# Fitting a minibinder to a putative pre-16S rRNA nuclease

How do we cover an oily patch of protein while satisfying the polar and charged groups around it? That is the problem at this site on a putative pre-16S rRNA nuclease from the Parcubacteria group.

Here is our target: MRYLGIDYGRRRIGVAYSDEEGRIAFPDRVIAAGRDEAAIKEIVRLVSGAGAKEIVIGLPLGLDGKETEESGRVRAFARSLGQAAQLPVHLENEILTSRMATHVGVAKEMRDAASAAFILQSYLDKENRS

And our starting minibinder, 78 residues long: MRELLRVFEEALRRPDRAGAASLPADPNSPEERKYLVLEAEDGTLVPFVKDPDGEIEAEPLTREEIERIIEALRRALQ

Co-folded model of the target and the binder:
């Protein structure tokens, strides 16, 4: 079963896909966040084109493990996305620390796509354990 | 360890097809590190590592450094 993974951000949204067996996450692309409505339309298009059947979105948490204002925005986005896509949307908790080191030659799209892939892989790892 | 070898080998051959891998941080712990290698625009390979606490690090490596990692992993798996 193929999954689509999402790293929802204020400026950019990272996208990843799983293999058809739902075991390995692959980074795919980054799309502009903009207005949620436009982002949701684009994600629905990507989901349909890839044949994904479930969606995973990262839920950012503070270092203490508690939800923040950003967590609330992600939950609202996930609800709207699930309604538009007519697919299950799962939240994957992510403790946010230092995001990524800034290095010459590491494009913003690389970092955001990698983050989405890691979010999806965390979910898949849990799903594939008994 | 097989999964980590796969990630680095795929990155050398086909970086656009290198998926993520997970490896236990400790053989006796459920905690895992996650690995991914992406190719930058200049062709540089960039390993990304996510620690169990959520921190993500990235450090560009030369192909020679990646090859040395692969050789070390192969020896560990023999």
């Amino acid at each position: 079963m193929r999954y689509l993974g999402i790293d929802y951000g204020r400026r950019r949204i990272g996208v990843a896909y799983s293999d058809e067996e739902g075991r390995i996450a692959f980074p795919d692309r980054v799309i502009a966040a903009g207005r949620d409505e436009a982002a949701i339309k684009e994600i629905v298009r990507l989901v349909s084109g890839a044949g994904a059947k479930e969606i995973v979105i990262g839920l950012p948490l503070g270092l203490d493990g508690k939800e923040t204002e950003e967590s609330g925005r992600v939950r609202a986005f996930a609800r709207s996305l699930g309604q538009a896509a007519q697919l299950p949307v799962h939240l994957e908790n992510e403790i946010l620390t230092s995001r990524m080191a800034t290095h010459v030659g590491v494009a913003k799209e690389m970092r955001d796509a990698a983050s989405a892939a890691f979010i999806l892989q965390s979910y898949l790892d849990k799903e594939n354990r008994s | 360890m097989r999964e980590l070898l796969r990630v680095f080998e795929e990155a050398l051959r086909r970086p656009d097809r290198a998926g993520a891998a997970s490896l236990p941080a400790d053989p006796n712990s459920p905690e895992e590190r996650k690995y991914l290698v992406l190719e930058a625009e200049d062709g540089t390979l960039v390993p990304f590592v996510k620690d169990p606490d959520g921190e993500i690090e990235a450090e560009p490596l030369t192909r020679e450094e990646i090859e040395r990692i692969i050789e070390a992993l192969r020896r560990a798996l023999q």

Every structure and verdict here is computed, not measured. We compare each design with the running best, and only improvements carry forward. Mutated residues belong to the binder, and the partners they touch belong to the target.

## A20V

Binder loop residue A20 touches target Q121 and shares a backbone hydrogen bond with A25. We score the valine variant, and the predicted verdict is inconsequential. Valine adds packing against A25, A117 and F118, with no evident benefit.

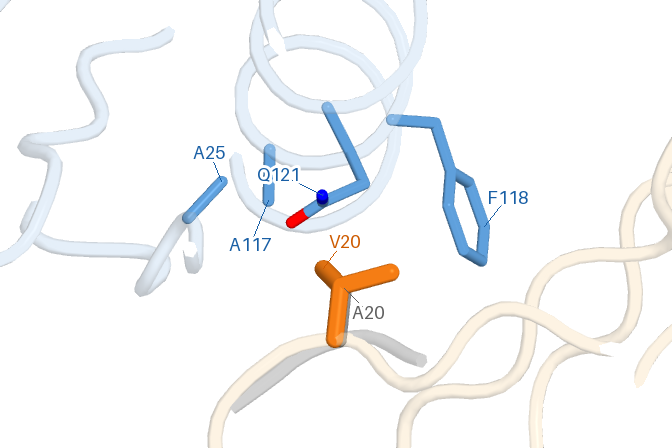
A20V (old side chain gray, new orange) beside target A25, A117, F118 and Q121 (blue). The close-ups each come from a single predicted structure, whose polar contacts are dashed; a bond that most other predictions lack is treated as absent in the text.

## K34R and E39Q

On strand 2, K34 touches F118, Q121 and S122 and salt-bridges D125, while E39 grazes M110. This variant is a weaker predicted binder than the running best. It cannot be placed reliably, so contacts offer no explanation.

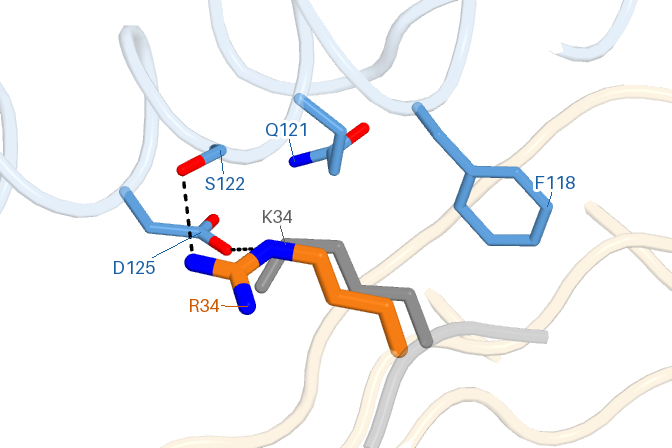
K34R with target F118, Q121, S122 and D125.

## K34L and F48E

Now K34 changes alongside strand 3's F48, which lies against M100, V106, M110, R111, A114 and F118. Scored against the target: a large loss in predicted affinity. No dependable pose emerges. Losing a salt bridge and putting charge into an oily patch could both contribute.

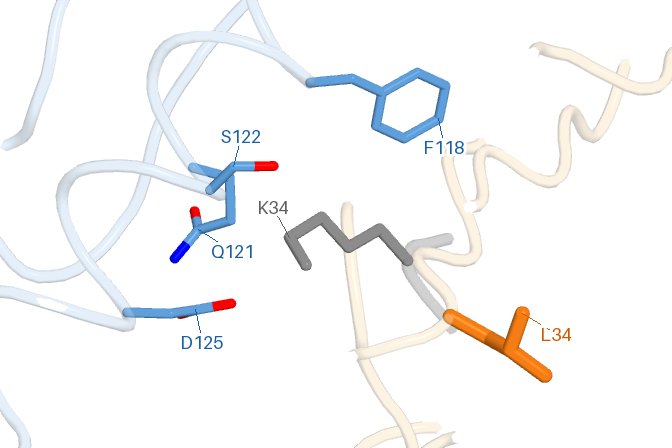
K34L, overlaid on the earlier design's pose, with target F118, Q121, S122 and D125.

## E32R

E32, on strand 2, salt-bridges R129 but sits near the like-charged D125. E32R likely favors complex formation, and we keep it. Arginine rests against D125, so relieving the repulsion seems to outweigh the lost bridge.

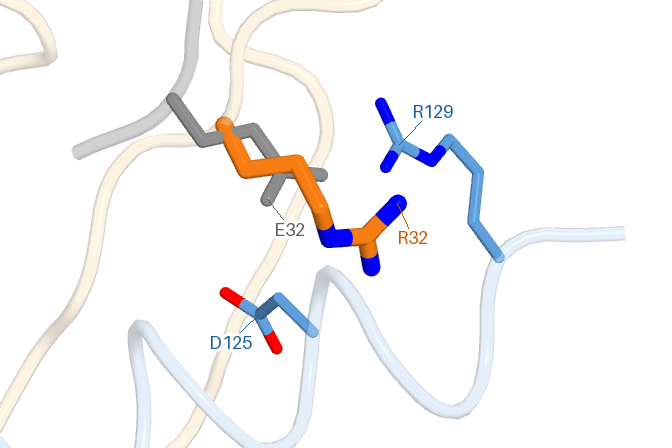
E32R with target D125 and R129.

## G19M and S22G

Loop residue G19 skims I24, A25 and F26; S22, on strand 1, touches Q121 and hydrogen-bonds to D125. The computed verdict: strongly detrimental. The pose is uncertain, but glycine cannot supply serine's hydroxyl, and methionine may crowd the loop.

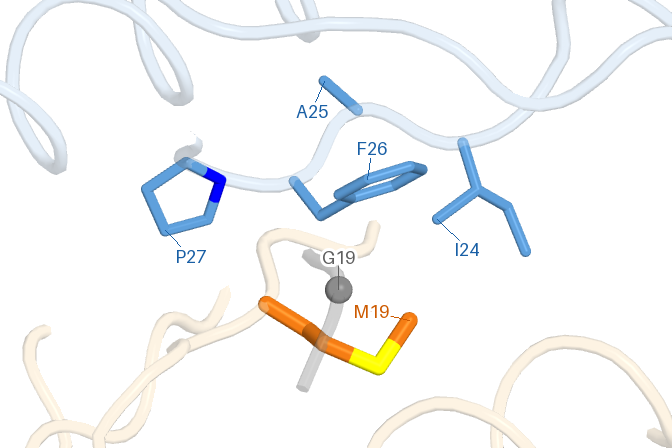
G19M with target I24, A25, F26 and P27.

## A20V and E39P

We revisit A20, beside A25 and Q121, together with E39, which has no steady partner. This variant is a stronger predicted binder and becomes the running best. Valine again reaches A117 and F118, proline meets M110, and binder V46, A58 and P60 gain target V104. Valine alone was neutral earlier, which points to proline or the combination.

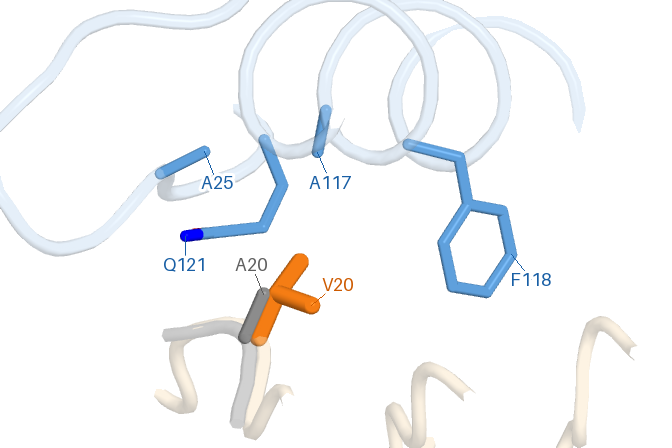
A20V with target A25, A117, F118 and Q121.

## L36A and K50R

L36, on strand 2, covers P27, A114 and F118; K50, on strand 3, also touches F118. Scored against the target: a large drop in predicted affinity. The placement is unreliable, though trimming leucine plausibly leaves a hydrophobic gap, and arginine may add its own cost.

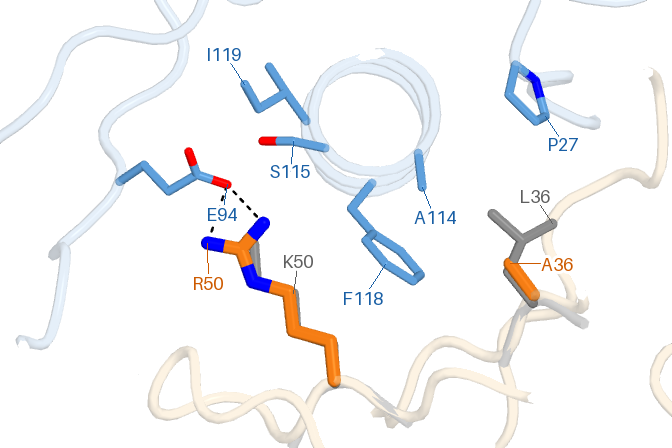
L36A and K50R with target P27, E94, A114, S115, F118 and I119.

## K34Q

Besides its packing, K34 now hydrogen-bonds to S122 and salt-bridges D125. K34Q likely leaves complex formation unaffected, so lysine stays. Glutamine retains F118, Q121 and the S122 bond, suggesting that the bridge is dispensable here.

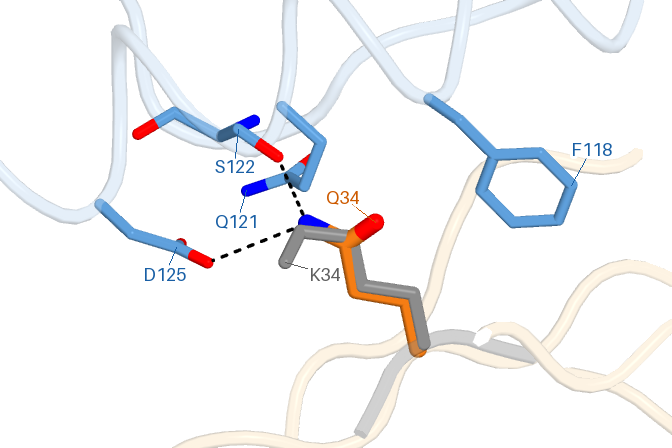
K34Q with target F118, Q121, S122 and D125.

## K50I and A58W

K50 leans on F118, and strand 4's A58 on V104. We score the pair, and the prediction is detrimental. Isoleucine adds L96, and tryptophan trades V104 for a hydrogen bond and packing with H103. Binder P39, V46 and I56 each lose a contact, perhaps because extra bulk shifts the sheet.

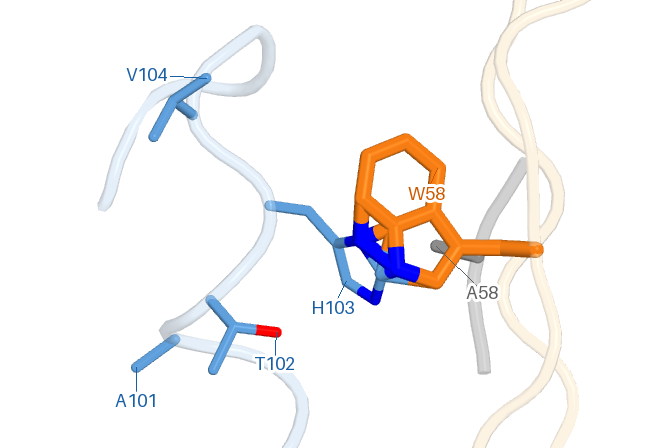
A58W with target A101, T102, H103 and V104.

## K34Q, I56V and E57T

K34 still bonds to S122 and D125. On strand 4, I56 touches M100 and F118, while E57 lacks a steady partner. This variant is expected to bind more strongly, and all three mutations carry forward. Glutamine hydrogen-bonds to S122 and the F118 backbone, valine keeps only M100, and threonine remains unengaged. Since K34Q alone was neutral, the gain presumably needs at least one of the others.

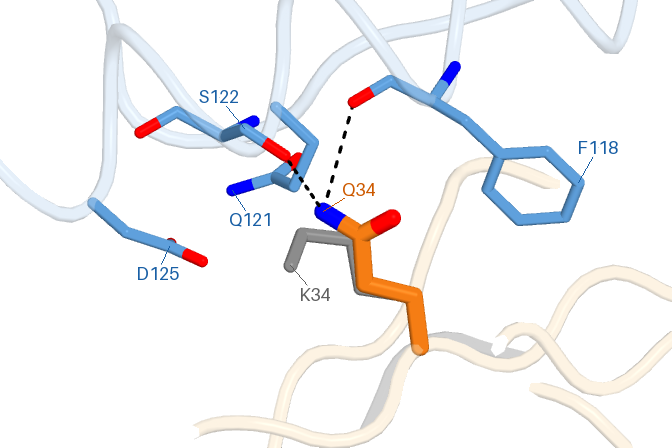
K34Q with target F118, Q121, S122 and D125.

## R17Q, S22D and D53N

In the loops, R17 brushes F26, and D53 brushes I95 and T97; S22 hydrogen-bonds to D125. Against the target, we compute a large loss in affinity. Glutamine still only skims F26, and binder N53 and G54 gain backbone hydrogen bonds. But aspartate faces the negative D125, which loses its salt bridge with binder R32. Repulsion is the likely culprit.

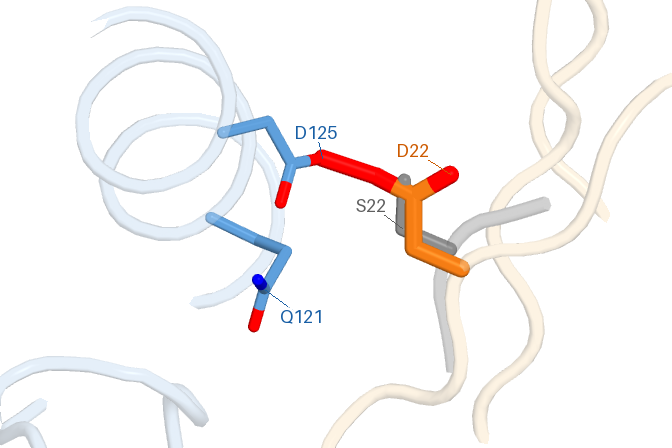
S22D with target Q121 and D125.

## F48V and P60V

F48 now covers M100, V106 and F118, and loop residue P60 meets V104. These mutations likely disfavor complex formation. V48 loses V106, V60 hardly reaches V104, and binder V46 loses V104, suggesting poorer coverage of the hydrophobic patch.

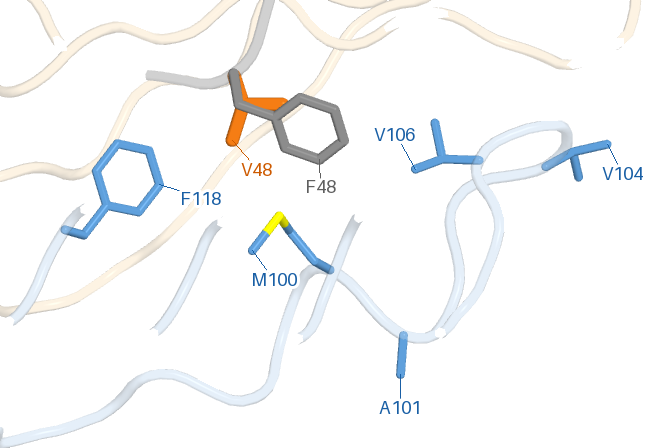
F48V with target M100, A101, V104, V106 and F118.

## E41D and F48Q

The same F48 changes with loop residue E41, whose backbone bonds to that of G105. The predicted verdict is detrimental. Aspartate preserves that bond, but glutamine keeps only F118, and binder V46 and A58 lose V104. A polar amide probably replaces the ring poorly.

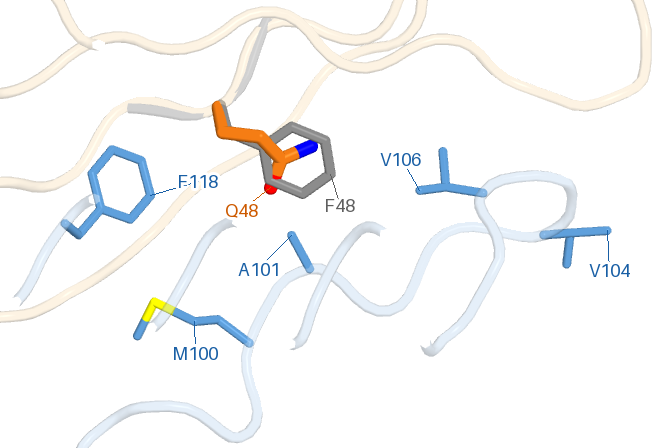
F48Q with target M100, A101, V104, V106 and F118.

## R17H and A18T

Both loop residues graze F26, and A18 also grazes P27. Relative to the running best, this is a stronger modelled binder, so we adopt it. Histidine settles against F26, threonine stays marginal, and binder F48 trades F118 for V104. Ring packing may explain the gain, though neither mutation is isolated.

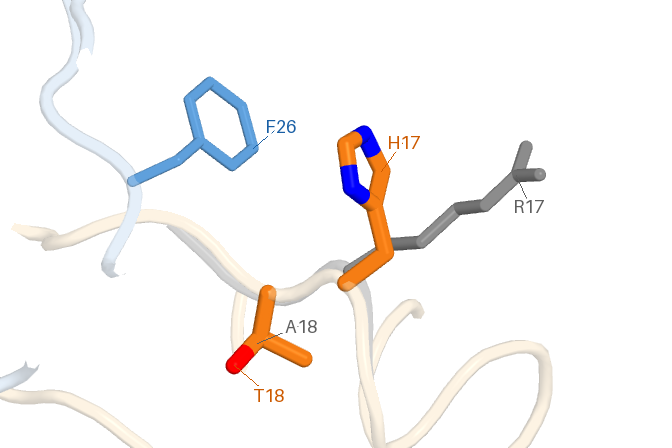
R17H and A18T with target F26.

## K50R and V56I

K50 now salt-bridges E94 and touches F118; V56 touches M100. Scored against the target: a loss in predicted affinity. Arginine swaps E94 for a hydrogen bond to S122, isoleucine swaps M100 for F118, and binder F48 returns from V104 to F118. The missing bridge may be the cost.

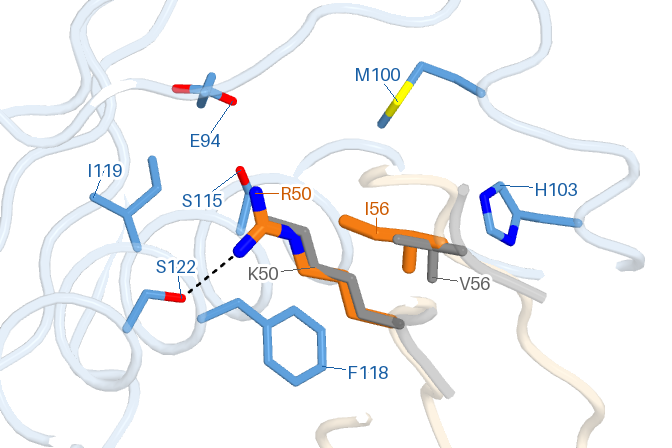
K50R and V56I with target E94, M100, H103, S115, F118, I119 and S122.

## V7L and V56I

V7, in helix 1, makes no lasting target contact, and V56 still rests on M100. This pair likely favors complex formation, and we keep both. Isoleucine now spans M100 and F118 and shares a backbone hydrogen bond with A101, which may help. Leucine stays off the interface, so any contribution is presumably indirect. Notice how V56I fares differently in different company.

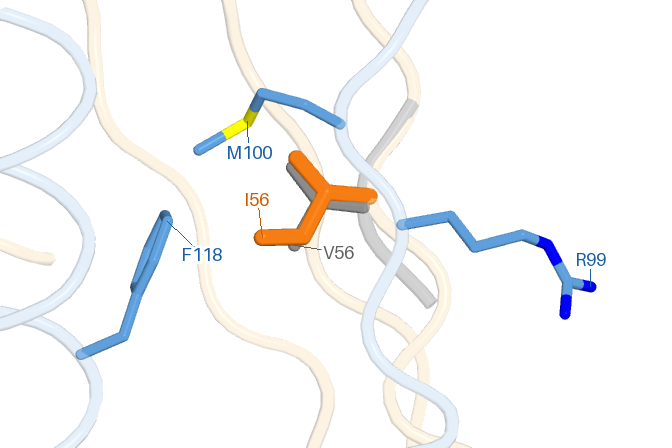
V56I with target R99, M100 and F118.

## P30Q and A58I

Loop residue P30 just reaches R129, and A58 sits against V104. We score the variant; the computed verdict is detrimental. Glutamine gains a backbone hydrogen bond with R129, while isoleucine leaves V104 for A101, T102 and H103. As with tryptophan, bulk at 58 may fit poorly.

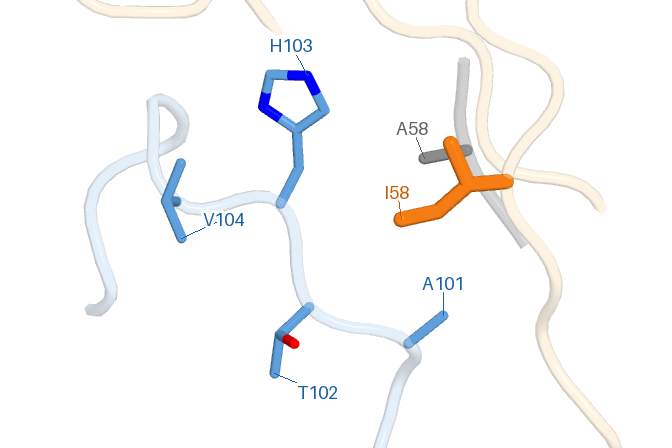
A58I with target A101, T102, H103 and V104.

## H17R and K50R

Binder H17 hydrogen-bonds to target Y17 and lies against F26, while K50 engages E94 and F118. This variant is a weaker predicted binder than the running best. R17 loses the hydrogen bond and only skims F26, and R50 again exchanges E94 for S122. Either change could be responsible.

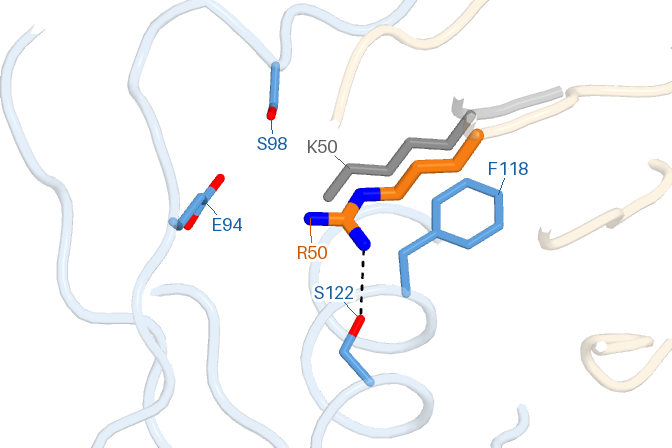
K50R with target E94, S98, F118 and S122.

## What this target wants

The overall best design carries V7L, R17H, A18T, A20V, E32R, K34Q, E39P and E57T, with position 56 back to isoleucine. It is predicted to be far better than the start, and its interface is modelled with confidence.

Its sequence: MRELLRLFEEALRRPDHTGVASLPADPNSPERRQYLVLPAEDGTLVPFVKDPDGEITAEPLTREEIERIIEALRRALQ

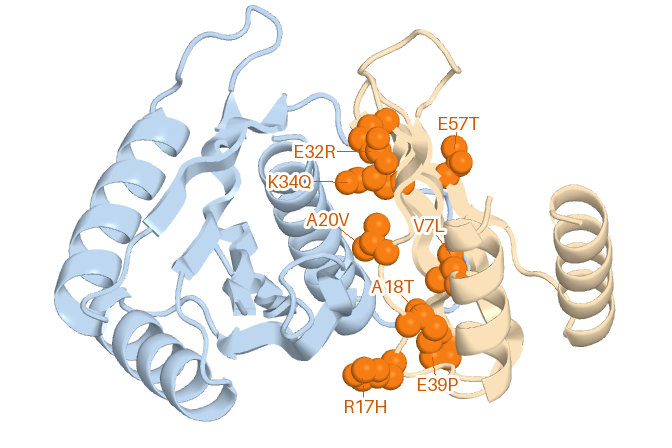
The final complex, with the target pale blue, the binder pale orange and side chains that differ from the start as orange spheres.

The predictions favor a hydrophobic sheet face: binder L36, L38, V46, F48 and I56 covering target P27, M100, V104, V106, M110, A114 and F118. Around it, they favor proline at 39 against M110, and compact A58 and P60 against V104. Binder V20, E41 and I56 add backbone hydrogen bonds.

At the polar rim, they favor binder S22 and R32 beside target D125, lysine at 50 for E94, and histidine at 17 for target Y17 and F26. Either glutamine or lysine at 34 can serve S122.

They disfavor acidic side chains near D125, smaller or polar replacements for F48, trimming L36, bulk at 58 and arginine at 50. Most of those warnings come from combined mutations; the charge preference near D125 has a single mutation, E32R, to support it.